The target is the large ribosomal subunit protein uL23 from the Microgenomates group.

Target sequence: MNQLINLKPIISEKSLARVESFNEYTFQVAPRATKTQIKLALERIFGFKAVSVRTKAERAKTKRAGKARRAVKKADKKQAIVRLDKKDKISLFEIKENKGNKKS

Starting nanobody, numbered sequentially along the chain: QVQLQESGGGLVQPGGSLRLSCAASGSISSFIGTGWYRQPPGKQREWVATIARGDRLAYADSVKGRFAISRDNAKNTVYLQMNDLKPEDTAVYYCNAYYDYENSWGQGTQVTVSS

Predicted structure:
Amino acid sequence: MNQLINLKPIISEKSLARVESFNEYTFQVAPRATKTQIKLALERIFGFKAVSVRTKAERAKTKRAGKARRAVKKADKKQAIVRLDKKDKISLFEIKENKGNKKS
Amino acid sequence: QVQLQESGGGLVQPGGSLRLSCAASGSISSFIGTGWYRQPPGKQREWVATIARGDRLAYADSVKGRFAISRDNAKNTVYLQMNDLKPEDTAVYYCNAYYDYENSWGQGTQVTVSS
């Protein structure tokens, strides 16, 4: 419970759309990370409190390696999707506007 | 390869104060977060306080109102001001930095609160 897990941002078209639409931020986490550990890590690393957390397990596919017929398994992965209060933004997911784009 | 060096620990009486320092080898303005953890005797390391990018602060409930985390970007140093110290605050205090999506740790500084 007290072990600090890593939160590695996943930045993709899908994850950025979640930021824009829902203020949701996507991270890769250890496959055994719990929602409680993710909430604690978000606060202890980024200083934000999550409104909600959901996870998506992503099992690694087994691959054959060479002609030895030995299976090579990629590591399992888990995604954490955290929603923040509307006033909170994680700058690493910031969508930057092109220079010269005028908003006024 | 962030290197962190704590200092300022020592022996203090209950009710006393100490200020811990953590000097970093890299620019602390580039860190996602920095903070303090502690390991009491015979217990697991526990979180104490964080100062994250944008000067966002967070504290463990057990230290709120007594401890204050701060930083000086020009000196690449993070501080922990500890007031109203109690025997249960006795621990090795570790500085932590989150940079390049990895945690880095200092070697620790001993704080002992005893009458």

All structures and effects described here are computed predictions about the binding interface, not measurements.

What happens when the binder's Tyr101 is changed to Pro? In the starting design, which is the first baseline, this CDR3 tyrosine rests against the target's Lys8, Pro9 and Leu92. The edit is predicted to impair binding. Proline keeps no lasting contact, probably because its small ring cannot reach as far, and the binder's Lys64 ends up near the like-charged target Lys49.

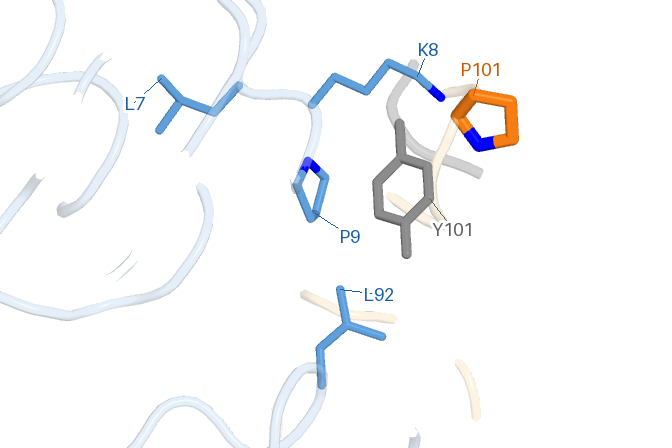
Tyr101 to Pro beside target Lys8, Pro9 and Leu92, with the old side chain gray, the new one orange and the target's residues blue. Here and below, any dashes link polar atoms that lie close in one sampled model; a bond that most other predictions lack is treated as absent in the text.

How does Tyr98 to Ala fare? This CDR3 tyrosine hydrogen-bonds to the backbone of the target's Leu7 and lies against its Ile45. The mutant is expected to be a much weaker binder. It cannot be placed reliably on the target, which suggests that the ring and hydroxyl together anchor the loop.

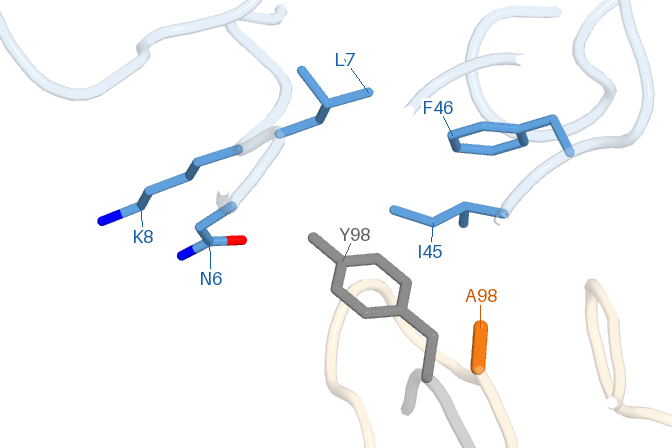
Tyr98 to Ala near target Leu7 and Ile45.

What about Tyr98 to Ile together with Asn103 to Leu? Both CDR3 residues make hydrogen bonds, Tyr98 to the target's Leu7 backbone and Asn103 to its Asn6. The pair is predicted to impair binding severely, and the complex becomes uncertain. Neither new side chain can hydrogen-bond, though this mutant cannot show which loss matters more.

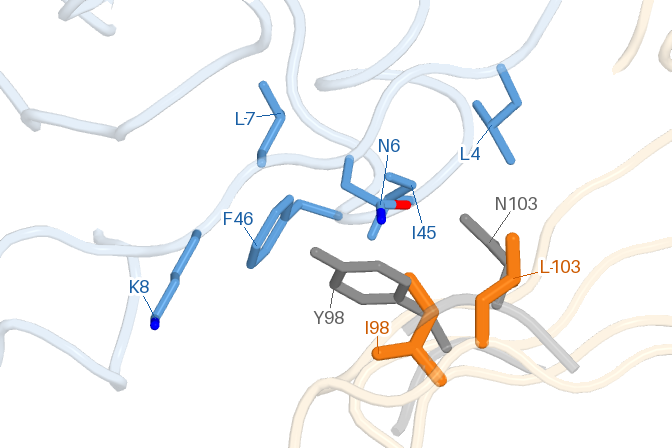
Tyr98 to Ile and Asn103 to Leu, overlaid on the baseline pose near target Asn6, Leu7 and Ile45.

And Tyr98 to Ile alone? Only the tyrosine's contacts with target Leu7 and Ile45 are at stake. A far weaker binder is again expected, with no dependable placement. This edit could therefore account for the previous result by itself: a branched hydrocarbon apparently cannot replace a long, flat ring with a polar tip.

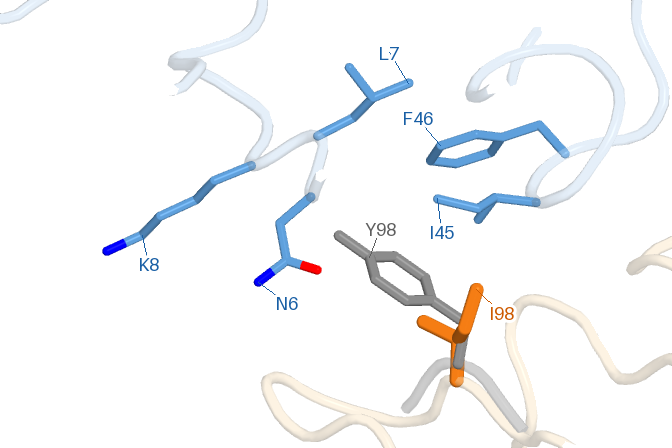
Tyr98 to Ile, superimposed on the baseline pose near target Leu7 and Ile45.

What comes of Gly33 to Ala with Thr50 to Asp? Gly33 in CDR1 only grazes the target's Ile45, while Thr50 in CDR2 lies against target Arg44 and hydrogen-bonds to its backbone. Together the edits are predicted to impair binding greatly, leaving the binding geometry unresolved. Aspartate lacks threonine's hydrogen-bond donor, a plausible cause, but the added methyl at position 33 may contribute.

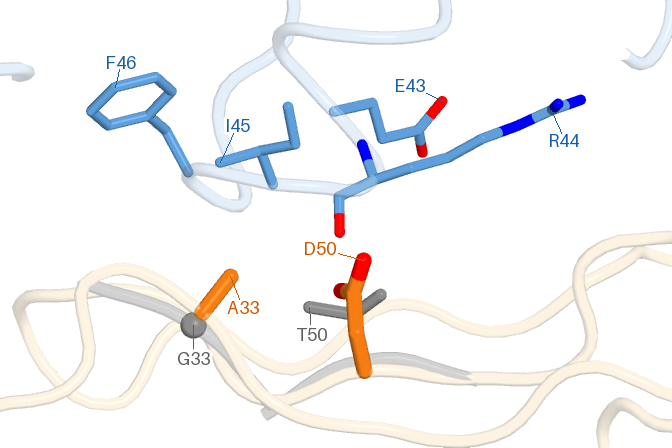
Gly33 to Ala and Thr50 to Asp, set on the baseline pose beside target Arg44 and Ile45.

How does the binder respond to Thr50 to Leu plus Tyr98 to Asn? The original residues hydrogen-bond to the target's backbone at Arg44 and Leu7, respectively. This mutant is expected to be a much weaker binder, and its position on the target is in doubt. Both hydroxyls are gone, but since replacing Tyr98 alone has been so costly, leucine's share is unknown.

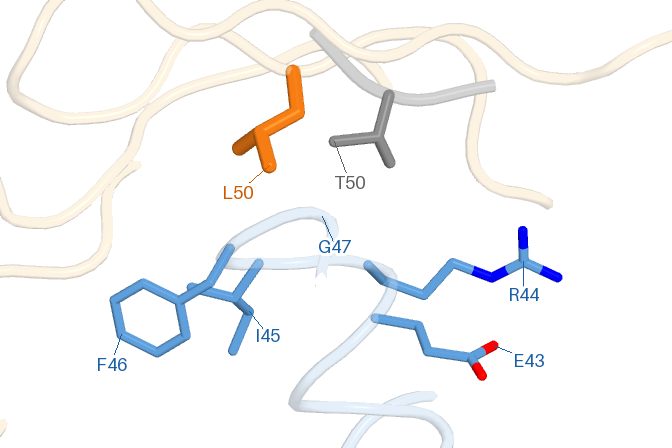
Thr50 to Leu near target Glu43, Arg44 and Ile45.

What if Arg56 to Tyr is combined with Tyr101 to Asp? Arg56 in CDR2 leans on the target's Gly47 and Phe48, and Tyr101 covers its Lys8, Pro9 and Leu92. The combination is predicted to impair binding sharply, and no trustworthy arrangement emerges. A short, charged aspartate may cover that partly nonpolar patch poorly, and a stiff ring may fit worse than flexible arginine; the two effects cannot be separated.

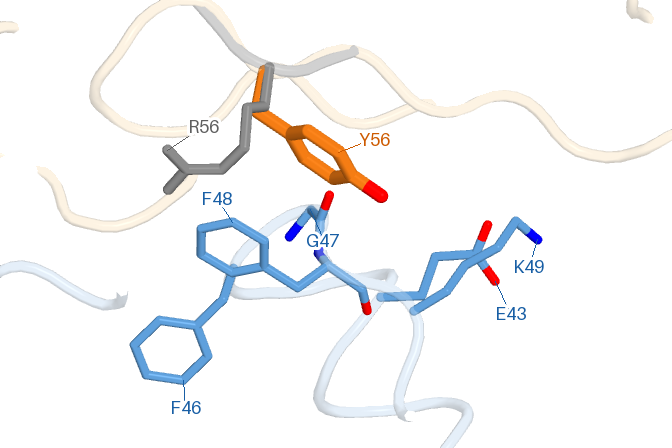
Arg56 to Tyr, overlaid on the baseline pose near target Gly47 and Phe48.

Where do Ile32 to Met and Ala58 to Tyr lead? Ile32 in CDR1 nestles against the target's Phe46 and Leu92, and Ala58 in CDR2 touches its Glu43. The expected result is a far weaker binder with no reliable pose. Tyrosine may crowd a space that suits alanine, or methionine may fit the hydrophobic patch less snugly.

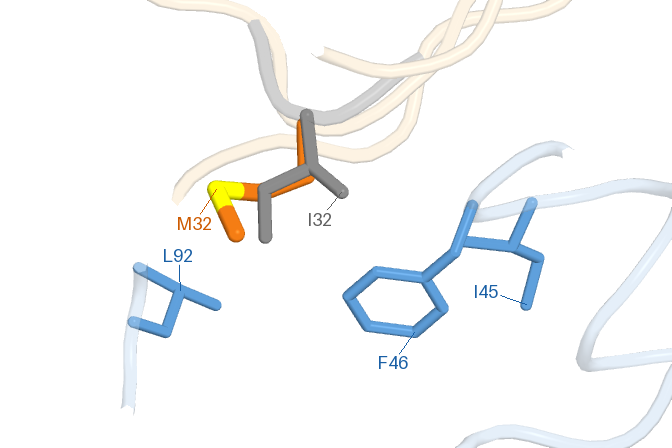
Ile32 to Met, placed on the baseline pose beside target Phe46 and Leu92.

What does Ala52 to Pro do? This small CDR2 residue sits against the target's Phe46. The edit is predicted to impair binding heavily, and the docking becomes uncertain. Proline restricts the backbone and removes its amide hydrogen, so it may distort the loop where it meets the target.

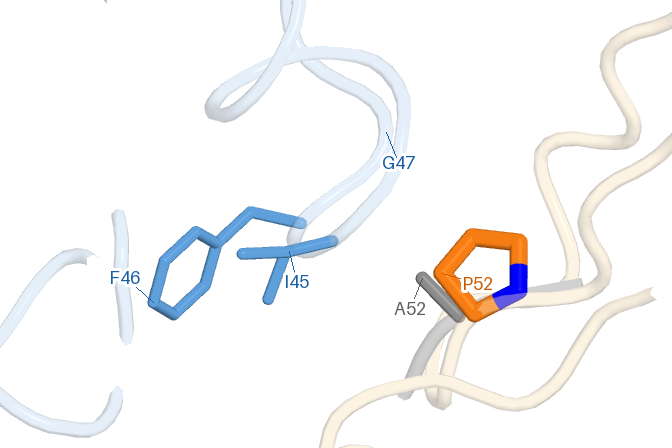
Ala52 to Pro near target Ile45, Phe46 and Gly47.

What is the effect of Asn103 to Ser? The asparagine hydrogen-bonds to the target's Asn6. The mutant is expected to be about as strong a binder as the baseline, which stays in place. Serine makes no persistent contact, so the bond to Asn6 seems to contribute little.

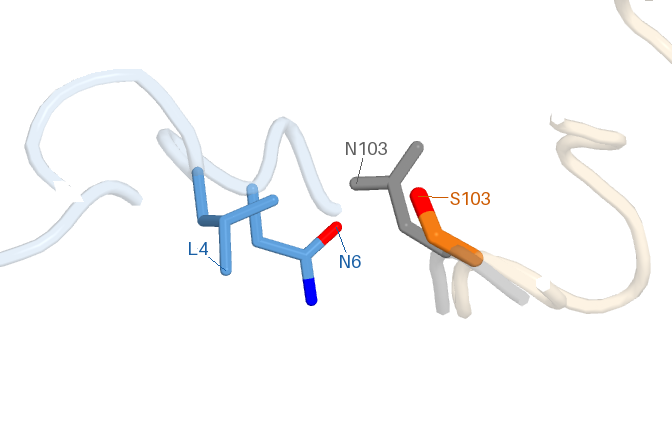
Asn103 to Ser near target Leu4 and Asn6.

How do Gly33 to Ser and Arg53 to Leu work out together? Gly33 only brushes the target's Ile45, and Arg53 in CDR2 hardly reaches its Ser91 and Leu92. The pair is predicted to improve binding, and this mutant becomes the baseline. Ser33 lies against Ile45 and hydrogen-bonds to its backbone, while Leu53 settles onto Leu92. Turning two marginal contacts into closer ones probably explains the gain, though neither edit can be credited alone.

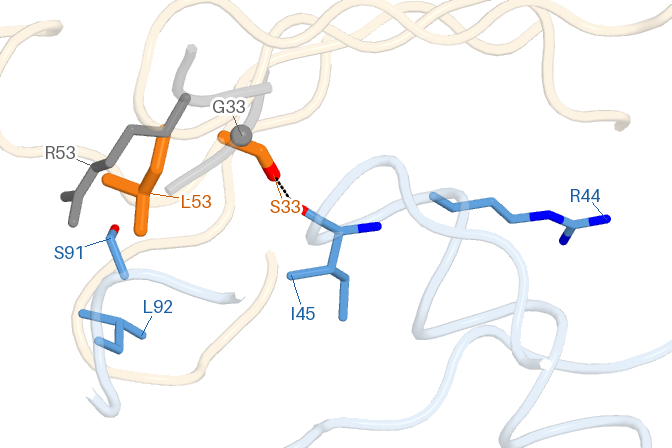
Gly33 to Ser and Arg53 to Leu beside target Ile45, Ser91 and Leu92.

What follows from Tyr98 to Phe? In the new baseline, the tyrosine contacts the target's Asn6 and Ile45 and still hydrogen-bonds to its Leu7 backbone. The mutant is expected to be a weaker binder. Phenylalanine retains both packing contacts and loses only the hydrogen bond. The hydroxyl thus appears to matter, while the larger losses with nonaromatic replacements suggest that the ring does too.

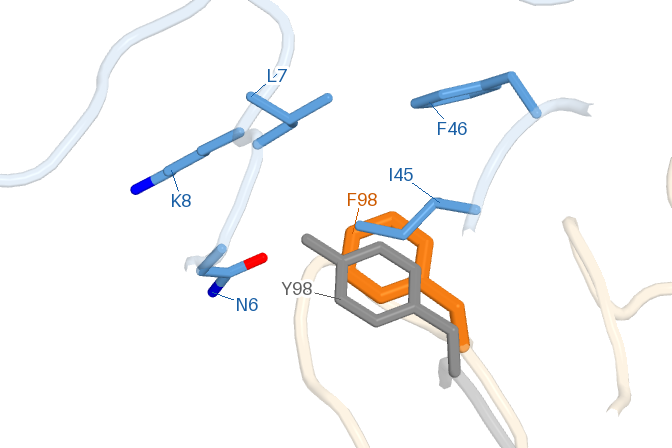
Tyr98 to Phe near target Asn6, Leu7 and Ile45.

What about Arg56 to Pro alongside Tyr98 to Gly? Arg56 now lies along the target's Gly47 and Phe48, hydrogen-bonds to the Gly47 backbone and forms a salt bridge with Asp88. Tyr98 holds target Asn6, Leu7 and Ile45. These edits are predicted to impair binding drastically, with no convincing complex. Removing the tyrosine ring could be enough, so the cost of losing arginine remains unclear.

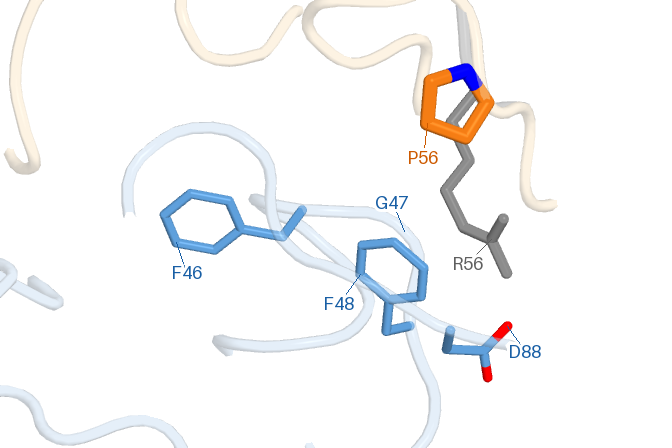
Arg56 to Pro, superimposed on the baseline pose near target Gly47, Phe48 and Asp88.

How does Asn103 to Asp turn out? The baseline's asparagine hydrogen-bonds to the target's Asn6. This mutant is expected to be a much stronger binder and takes over as the baseline. Asp103 forms a salt bridge with target Arg44, which also gains a hydrogen bond from the binder's framework Tyr37, and the binder's Ala58 comes to rest on target Gly47. Aspartate is nearly the same shape as asparagine and neutral serine made little difference, so the negative charge is the likely reason.

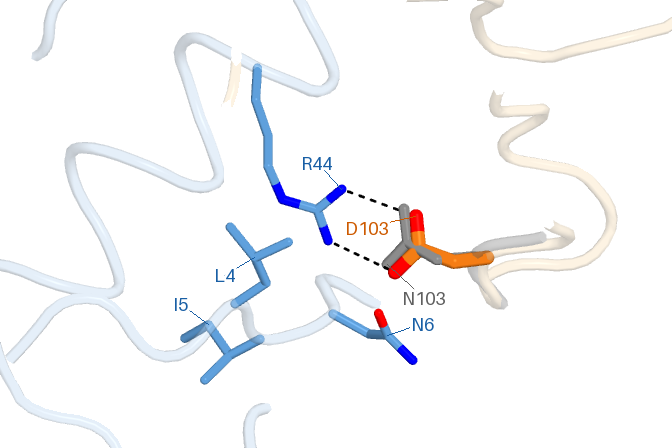
Asn103 to Asp near target Asn6 and Arg44.

What happens with Ala58 to Ser and Tyr98 to Phe? Ala58 touches the target's Gly47, while Tyr98 rests on its Asn6 and Ile45 and bonds to the Leu7 backbone. The edits are predicted to impair binding. Both new residues keep the packing, but the hydrogen bond disappears, as do the contacts of binder Ser33 with target Ile45 and binder Tyr101 with target Lys8. The missing hydroxyl at position 98 could explain this, leaving serine's effect open.

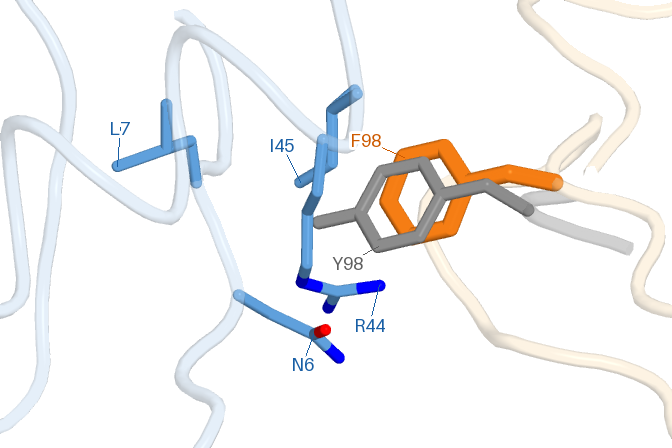
Tyr98 to Phe beside target Asn6, Leu7, Arg44 and Ile45.

What does Tyr101 to Ile bring? In this baseline the tyrosine spans the target's Lys8 and Pro9. A weaker binder is expected. Isoleucine reaches only Pro9, the binder's Ser33 and Leu53 lose their hold on target Ile45 and Leu92, and its Ala58 shifts from target Gly47 to Glu43. As with proline, a smaller side chain seems unable to cover what the broad ring does.

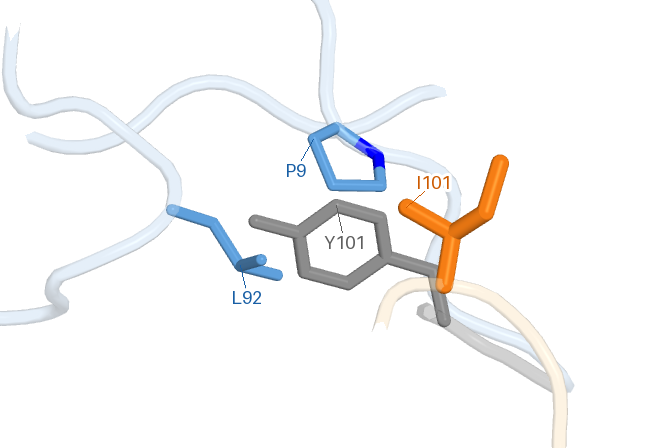
Tyr101 to Ile near target Pro9 and Leu92, with the baseline binder overlaid on the new pose.

How does Ser33 to Val fare? The serine sits against the target's Ile45. The edit is predicted to impair binding severely, and the mutant cannot be docked with confidence. A hydrophobic neighbor might seem to suit isoleucine, but valine's branch is probably too bulky for a spot that accommodates glycine and serine.

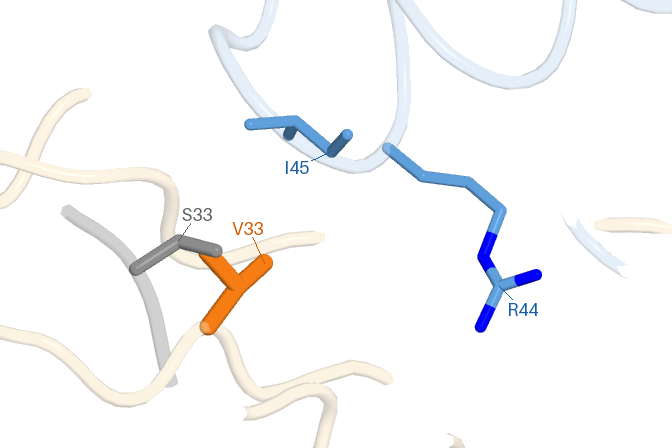
Ser33 to Val near target Arg44 and Ile45.

What does Thr50 to Asp do on its own? The threonine still lies against the target's Arg44 and hydrogen-bonds to its backbone. The mutant is expected to be a far weaker binder, with an uncertain pose. This edit may therefore also explain the earlier loss when it was paired with Gly33 to Ala. Unlike position 103, position 50 meets the arginine's backbone, where a hydroxyl likely serves better than a carboxylate.

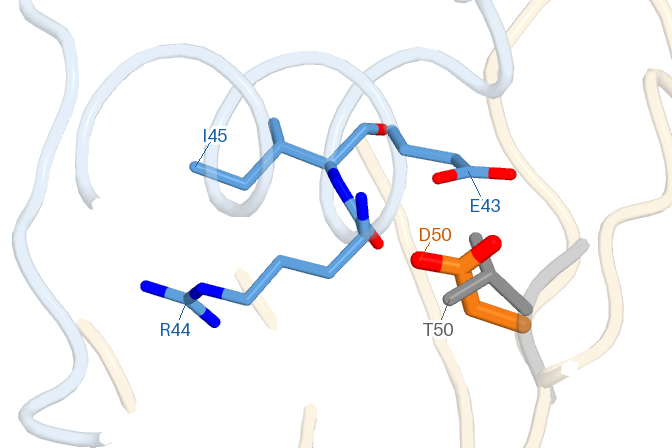
Thr50 to Asp, set on the baseline pose near target Glu43, Arg44 and Ile45.

The best design overall carries Gly33 to Ser, Arg53 to Leu and Asn103 to Asp. It is expected to be a much stronger binder than the starting nanobody, and its interface is modelled with confidence.

Final sequence: QVQLQESGGGLVQPGGSLRLSCAASGSISSFISTGWYRQPPGKQREWVATIALGDRLAYADSVKGRFAISRDNAKNTVYLQMNDLKPEDTAVYYCNAYYDYEDSWGQGTQVTVSS

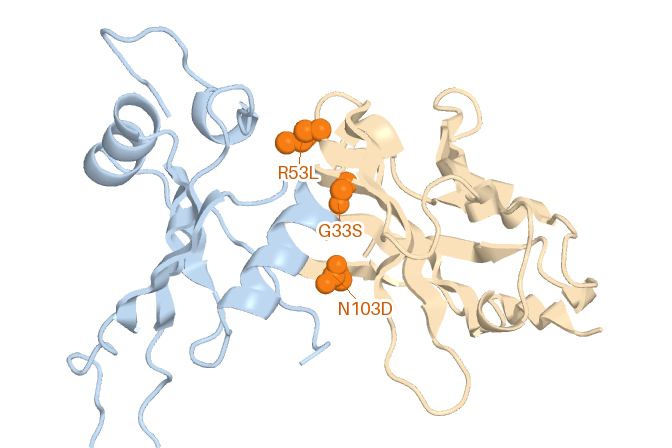
The whole final complex, with the target pale blue, the binder pale orange and the side chains that differ from the start as orange spheres.

What, then, does this target want from a binder? The predictions favor surrounding its Arg44 with a negative charge at binder position 103, a hydrogen bond from Tyr37, packing from Trp47, and Thr50 bonded to the arginine's backbone. They favor tyrosine at 98, for both its ring and its bond to the target's Leu7 backbone, and another tyrosine at 101 over target Lys8 and Pro9.

Small residues, Ser33 and Ala52, suit the close approaches to target Ile45 and Phe46, while hydrophobic Ile32 and Leu53 cover the patch formed by Phe46 and Leu92. The binder's Arg56 and Ala58 line target Gly47, although positions 32, 53, 56 and 58 were changed only in combination, so their individual needs are less certain. The predictions argue against replacing either CDR3 tyrosine at 98 or 101, and against valine at 33, proline at 52 and aspartate at 50.